Engineer: The target is a ParB-like nuclease family protein from Actinoplanes, possibly a single domain of it, and the binder is a nanobody.

Target sequence: MTVRRMPLTEVLAAFRPAFGGVTWKRAIPGILADPDSAQVVELLRAELVLHGGFAEPILVDPGAREILDGMHRIAAAVLTEHDALDLTDTEADLPEKRLVLATLGVAAMSSGAVDRLARALRSFPLAGGWTTCGMLFPGDDQVSGWWRCPPGQDTTLGAELVVRATRAGVPVSLISITGVDEPDEPE

Starting nanobody: QVQLVESGGGLVQPGGSLRLSCAASGFTIEDYRMTWVRQAPGKGPEWIAVIKNDGSTTRTDSTKGRFTISRDNAKNTLYLQMTSLKPEDTALYYCAKSEGKRRSYWVFYRGPGTQVTVSS

This is the structural model for those sequences.
Amino acid sequence: MTVRRMPLTEVLAAFRPAFGGVTWKRAIPGILADPDSAQVVELLRAELVLHGGFAEPILVDPGAREILDGMHRIAAAVLTEHDALDLTDTEADLPEKRLVLATLGVAAMSSGAVDRLARALRSFPLAGGWTTCGMLFPGDDQVSGWWRCPPGQDTTLGAELVVRATRAGVPVSLISITGVDEPDEPE
Amino acid sequence: QVQLVESGGGLVQPGGSLRLSCAASGFTIEDYRMTWVRQAPGKGPEWIAVIKNDGSTTRTDSTKGRFTISRDNAKNTLYLQMTSLKPEDTALYYCAKSEGKRRSYWVFYRGPGTQVTVSS
């Protein structure tokens, strides 16, 4: 129940991948085949090389032998042949992030705009840690989504969403950012 | 590129049944946690059912066993079998690709979903 350091080879033997395939042989190439996931992995590889580790432990469920959070970090560790990772089975050992709902007004909702927004806004670093979009919901002339936001970063998140959407060719305006409760999701 | 296209919605009377389909391209659905999510007007999204990469399934209590998620890996297609439909099931239904749960999942939406309307 505390953070423990585990050799990478033992992590891969003890836990099955959460996505990309049921074996690590399939899952790592599966993650890398998605260009957006590959970009996140590339940034994490650079972080791993620069700092010799990640700021947060991998979250696991030892009873179910599952990775709950850290698949891209494991992929980065595999690609750099890193020796060990920090693990925890306790969510309280992780940095606090709160779920926020952000709504963006889309000036010109075109074919493919939602896909471009999803790719551009999926995951990126903020002060205090990475933010990751859990889901995007298209509307008439707006799109909403959930992001896991480090504490105190709502204003920075809003500004980044606008900048990144503009760079992706889908200019938006920030309508709102609001903290929300975790949705009920089947296990 | 990743695409998900939902179909099979429509108008149905209470007590009726529908099977929703979601055709996936650009990735192998067998490798991912696939979900059905619905959103009624003026309400937040609701996760309905999940099929994991190992083939196991779970569903939310709100459907009380009336809905069953399944997939056909050869057709790269996800299904939602809906029975004993009620007016409260009226919503826009989306399929979604998920990359985990809790802190790390990422979900793509492709297209507008498929509308289910339960009305007498």

Where does the nanobody sit?

Analyst: It spans the target's F19 to G21 loop, charged residues such as D34 and D69, a hydrophobic patch of M135, F137 and W146, and the acidic, proline-rich tail. All structures and outcomes here are computed, not measured. Numbering is sequential along each chain and follows no antibody scheme. Mutated residues belong to the binder, and their contact partners to the target.

Engineer: The first trial makes K97N and E99R in CDR3. K97 forms a salt bridge with D34, while E99 lies near that acid, touches F19 and pairs with R122. What happens?

Analyst: The pair is predicted to be neutral, so the start remains the incumbent, our running best. The pose shifts, N97 only grazes F19, and R99 forms salt bridges with D61 and E66. The new charge pairs may simply offset the lost ones.

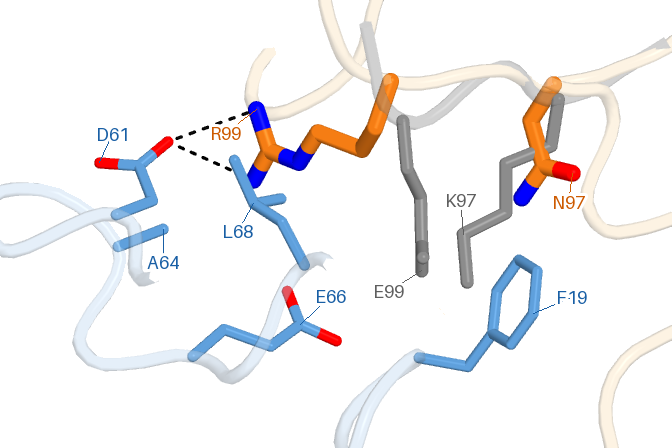
E99R and K97N near target F19, D61 and E66, with old side chains gray, new ones orange and target residues blue. Throughout, dashed lines are the polar contacts of just the one model drawn; the text goes by what most predictions agree on, which may be fewer bonds.

Engineer: What about R102E with S104R? R102 pairs with E91, and S104 rests on D69 and hydrogen-bonds to the L68 backbone.

Analyst: Predicted affinity holds about level, and the incumbent stays. In a shifted pose, E102 has no stable partner. R104 takes over the L94 and P95 contacts of binder R103, which suggests a trade with little net gain.

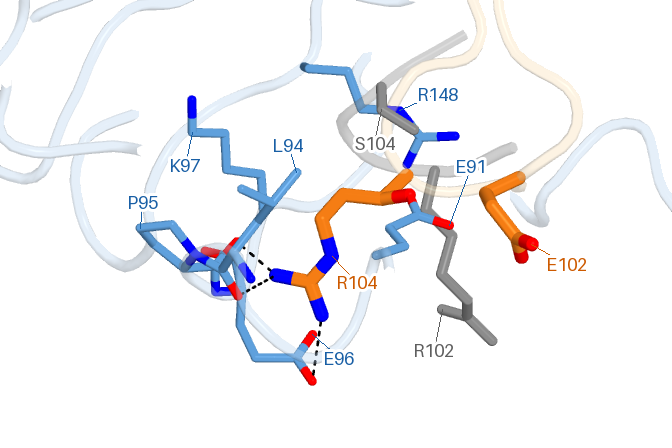
S104R and R102E with target E91, L94 and P95, the old binder overlaid on the new pose.

Engineer: And R103Y with W106Y? R103 lies against D69 and L94 and bonds to the P95 backbone, while W106 skims C133 and G134.

Analyst: Predicted affinity falls. The binder moves, both tyrosines make only glancing contacts, and binder E99 loses R122. Removing the R103 anchor is a plausible cause, though neither mutation is tested alone.

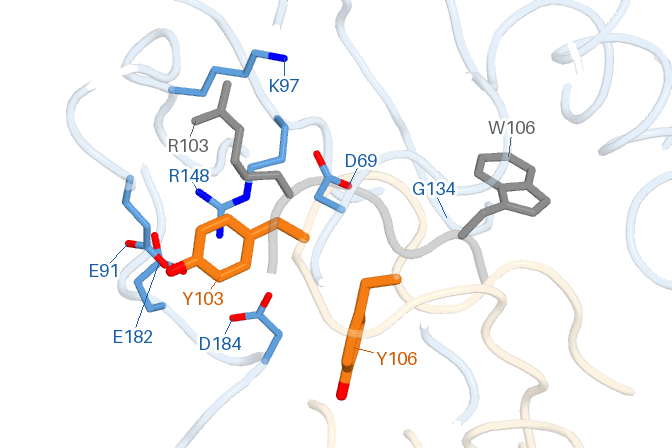
R103Y and W106Y among target D69, G134, R148 and E182.

Engineer: Next come N53D and K101G. N53, in CDR2, touches V22 and bonds to the backbones of P17 and G21. K101 pairs with E66 and E187.

Analyst: This is predicted to be beneficial and becomes the incumbent. Both new residues scarcely reach the target, but the pose shifts and binder S104 gains hydrogen bonds to D69. Glycine's flexibility may let CDR3 settle better, although the credit cannot be divided between the mutations.

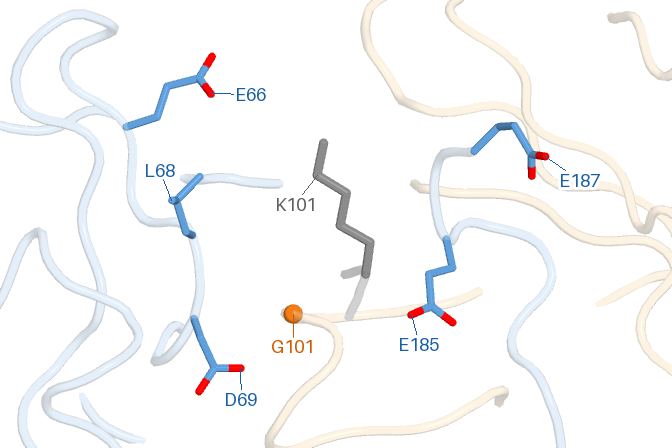
K101G beside target E66, L68, D69 and E187.

Engineer: How does Y109I fare? That CDR3 tyrosine only brushes M135.

Analyst: Predicted affinity rises, and the mutation is carried forward. I109 sits against M135 and F137, and binder V107 reaches W146, though binder Y94 loses F137. A branched aliphatic side chain probably suits this hydrophobic patch.

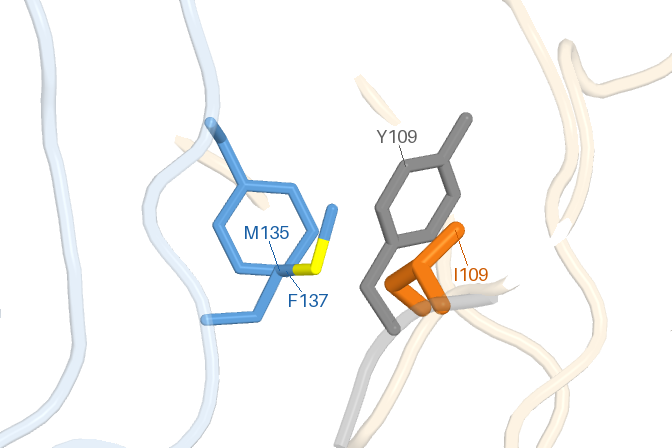
Y109I with target M135 and F137.

Engineer: Then K52W comes with I109Y, restoring the tyrosine. K52 hardly reaches P186, and I109 has the contacts you just described.

Analyst: The combination is predicted to be beneficial and is the new incumbent. W52 lies along the tail from P183 to P186, binder S56 meets P186, and binder T58 bonds to the D184 backbone. Y109 keeps M135 but not F137. Only K52W separates this design from the earlier N53D and K101G incumbent, so the tryptophan earns the credit. Its flat ring probably suits the tail's prolines.

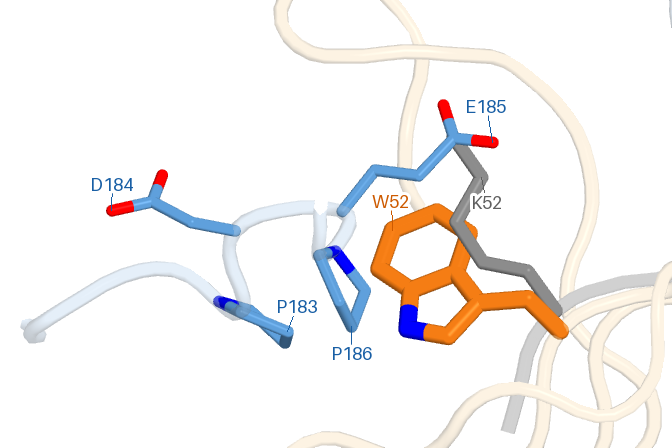
K52W alongside target P183 through P186.

Engineer: What do V107L and F108W do? V107 touches W146 and shares a backbone hydrogen bond with M135, while F108 nestles against D36, S37 and G134.

Analyst: They lower predicted affinity and are dropped. L107 keeps the same contacts, but W108 leaves G134 and reaches D34 and R122. Farther off, binder D31 loses G20. The added bulk may unsettle the fit elsewhere.

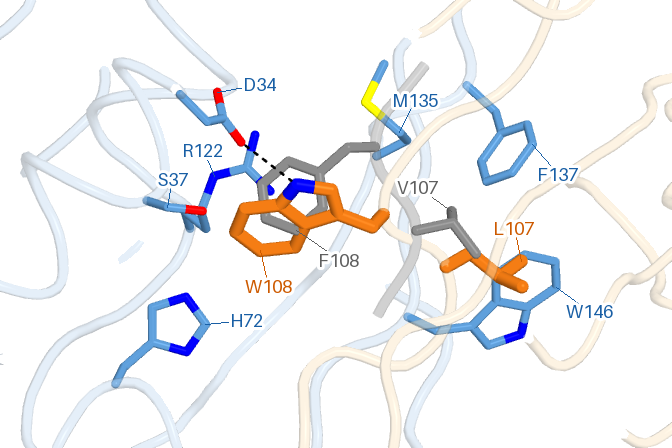
F108W and V107L with target D34, S37, R122, M135 and W146.

Engineer: And F108Y alone, at that same spot against D36, S37 and G134?

Analyst: It is predicted to be deleterious. Y108 exchanges those contacts for D34. With only a hydroxyl added, this suggests a site that prefers phenylalanine to a larger, more polar ring.

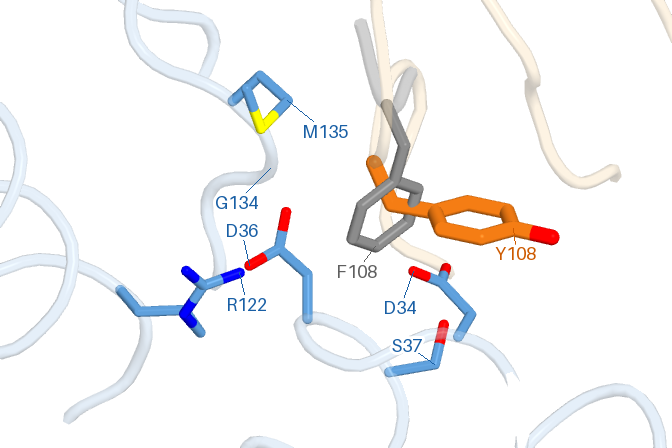
F108Y near target D34, D36, S37 and G134.

Engineer: Consider D31L with G100R. D31, in CDR1, lies on G20 and G21, bonds backbone to backbone with G20 and pairs with R26. G100 grazes F19.

Analyst: Predicted affinity falls, so the incumbent stands. The pose changes, L31 finds no lasting partner, and R100 only skims D61. Leucine cannot replace the salt bridge, which may matter, as may the loss of a flexible glycine.

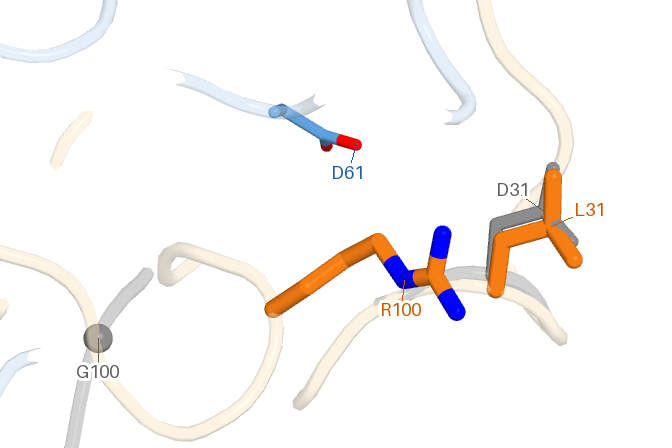
D31L and G100R with target D61, the old binder overlaid on the new pose.

Engineer: What of T58I with Y105W? Both old residues touch P183, and T58 also bonds to the D184 backbone.

Analyst: Predicted affinity falls sharply. I58 touches D184 and P186 without the hydrogen bond, and W105 extends to L99 and W146. Meanwhile binder V107 and Y109 lose their hold on M135, and binder W52 loses P183. The new contacts seem to come at the expense of more useful ones.

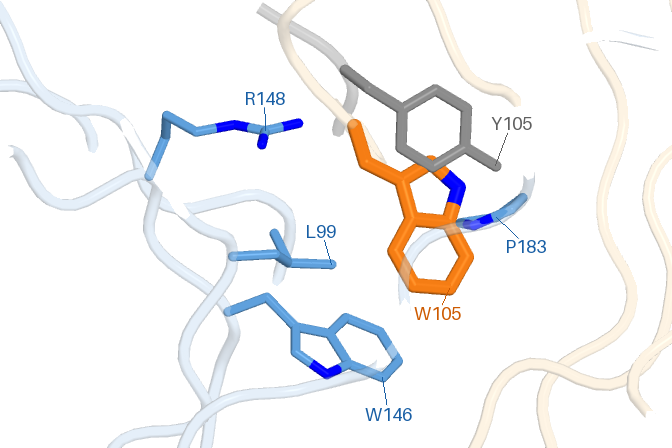
Y105W among target L99, W146, R148 and P183.

Engineer: Another trial combines Y32F and E99L. Y32 rests on F19 and G20. In the incumbent, E99 touches F19 and hydrogen-bonds to S37 and H72, though it sits near the like-charged D34.

Analyst: The pair is predicted to be deleterious. In a shifted pose, F32 keeps only F19, L99 makes faint contact, and binder D31 and K97 lose their salt bridges. The polar groups removed are probably worth more than any relief from charge repulsion.

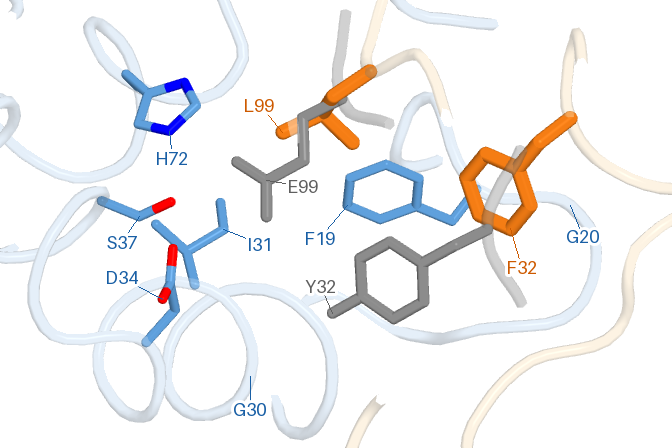
E99L and Y32F near target F19, G20, S37 and H72.

Engineer: How about T58F with E99W? Again, T58 bonds to the D184 backbone, and E99 to S37 and H72.

Analyst: There is a large fall in predicted affinity. F58 retains P183 and W99 retains F19, but those hydrogen bonds vanish, and binder K97 loses D34. Giving up polar anchors in separate regions may explain the size of the drop.

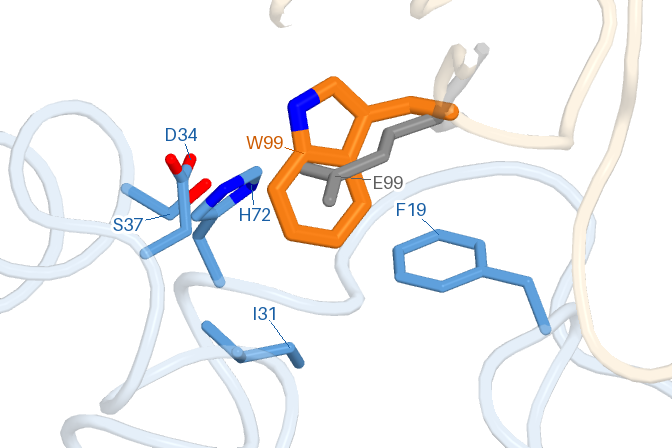
E99W with target F19, D34, S37 and H72.

Engineer: What follows from D31W and R102D? D31 holds G20, G21 and R26, whereas R102 now only brushes E91, R148 and E182.

Analyst: Together they are predicted to be deleterious. The binder shifts, W31 touches just V22, and D102 bonds to H72 but lies near D69. Binder R103 also loses L94 and P95. Both lost anchors and repulsion between acids could contribute.

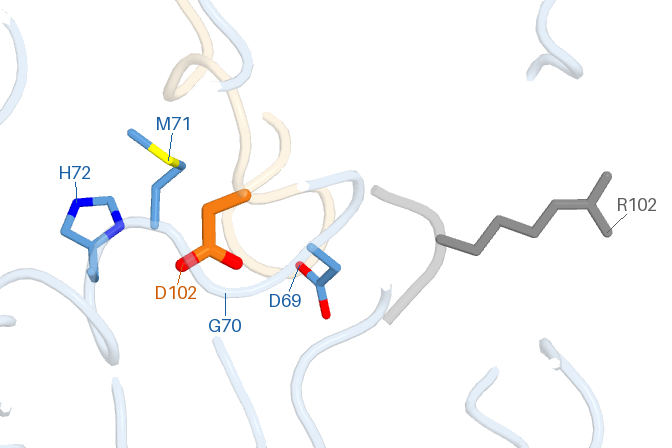
R102D with target D69 and H72, the old binder overlaid on the new pose.

Engineer: And S56D with Y105S? S56 lies against P186, and Y105 against P183.

Analyst: Predicted affinity declines. D56 keeps P186, S105 merely grazes R148, and binder R110 loses its salt bridges to D34 and D36. Taking a ring off a proline and adding an acid beside the acidic tail are both plausible costs.

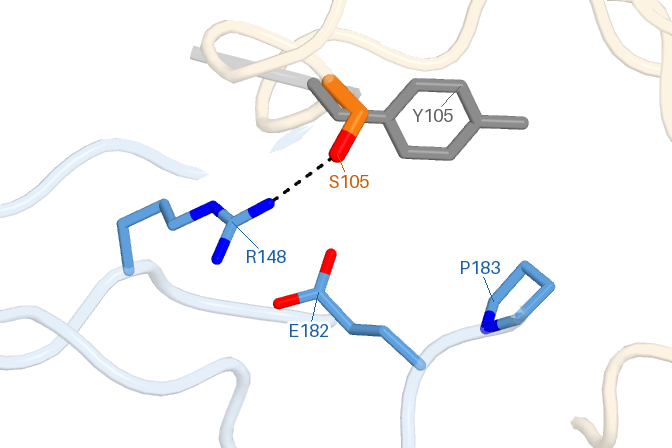
Y105S near target R148, E182 and P183.

Engineer: What does T58W do alone, replacing the threonine that touches P183 and bonds to D184?

Analyst: It is predicted to be deleterious. W58 touches P183 and E187, and the neighboring binder backbone gains hydrogen bonds to E187. However, the D184 bond disappears, as does the bond from binder W47 to D181. A small hydroxyl side chain appears to hold the tail in a better arrangement.

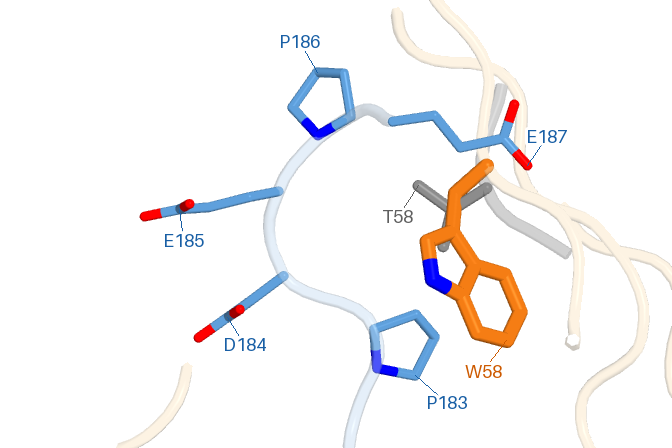
T58W alongside target P183 through E187.

Engineer: Which design is best overall?

Analyst: The incumbent carrying K52W, N53D and K101G ranks far above the start, and its interface is predicted with confidence.

Its sequence: QVQLVESGGGLVQPGGSLRLSCAASGFTIEDYRMTWVRQAPGKGPEWIAVIWDDGSTTRTDSTKGRFTISRDNAKNTLYLQMTSLKPEDTALYYCAKSEGGRRSYWVFYRGPGTQVTVSS

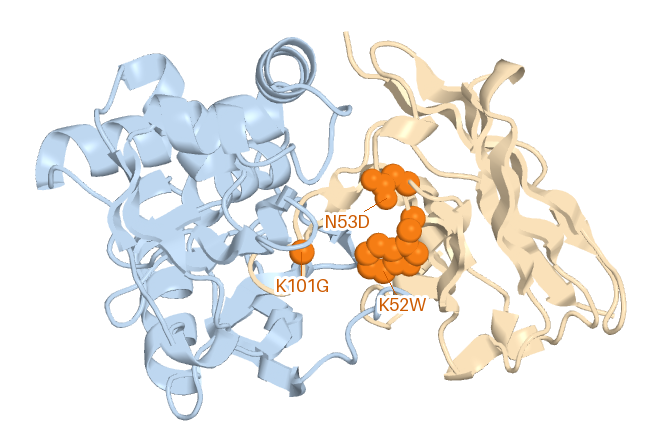
The whole final complex, with the target pale blue, the binder pale orange and side chains that differ from the start as orange spheres.

Engineer: So what does this target want from a binder?

Analyst: Along the target's tail, the predictions favor tryptophan at binder position 52, a small hydrogen-bonding threonine at 58 and probably tyrosine at 105. They favor phenylalanine at 108, with binder V37, P45, V107 and Y109 covering the hydrophobic patch. Isoleucine also suits 109, at least alongside binder K52.

The polar preferences are less certain because they come from paired mutations. On the binder, D31 pairs with R26, E99 bonds to S37 and H72, R103 holds E91 and P95, and S104 bonds to D69. Binder D53 and G101 are favored together despite making little contact.

The predictions argue against bulky residues at 58, larger rings at 108, and hydrophobic replacements for the acids at 31 and 99. Extra contact tends not to pay when it displaces these anchors.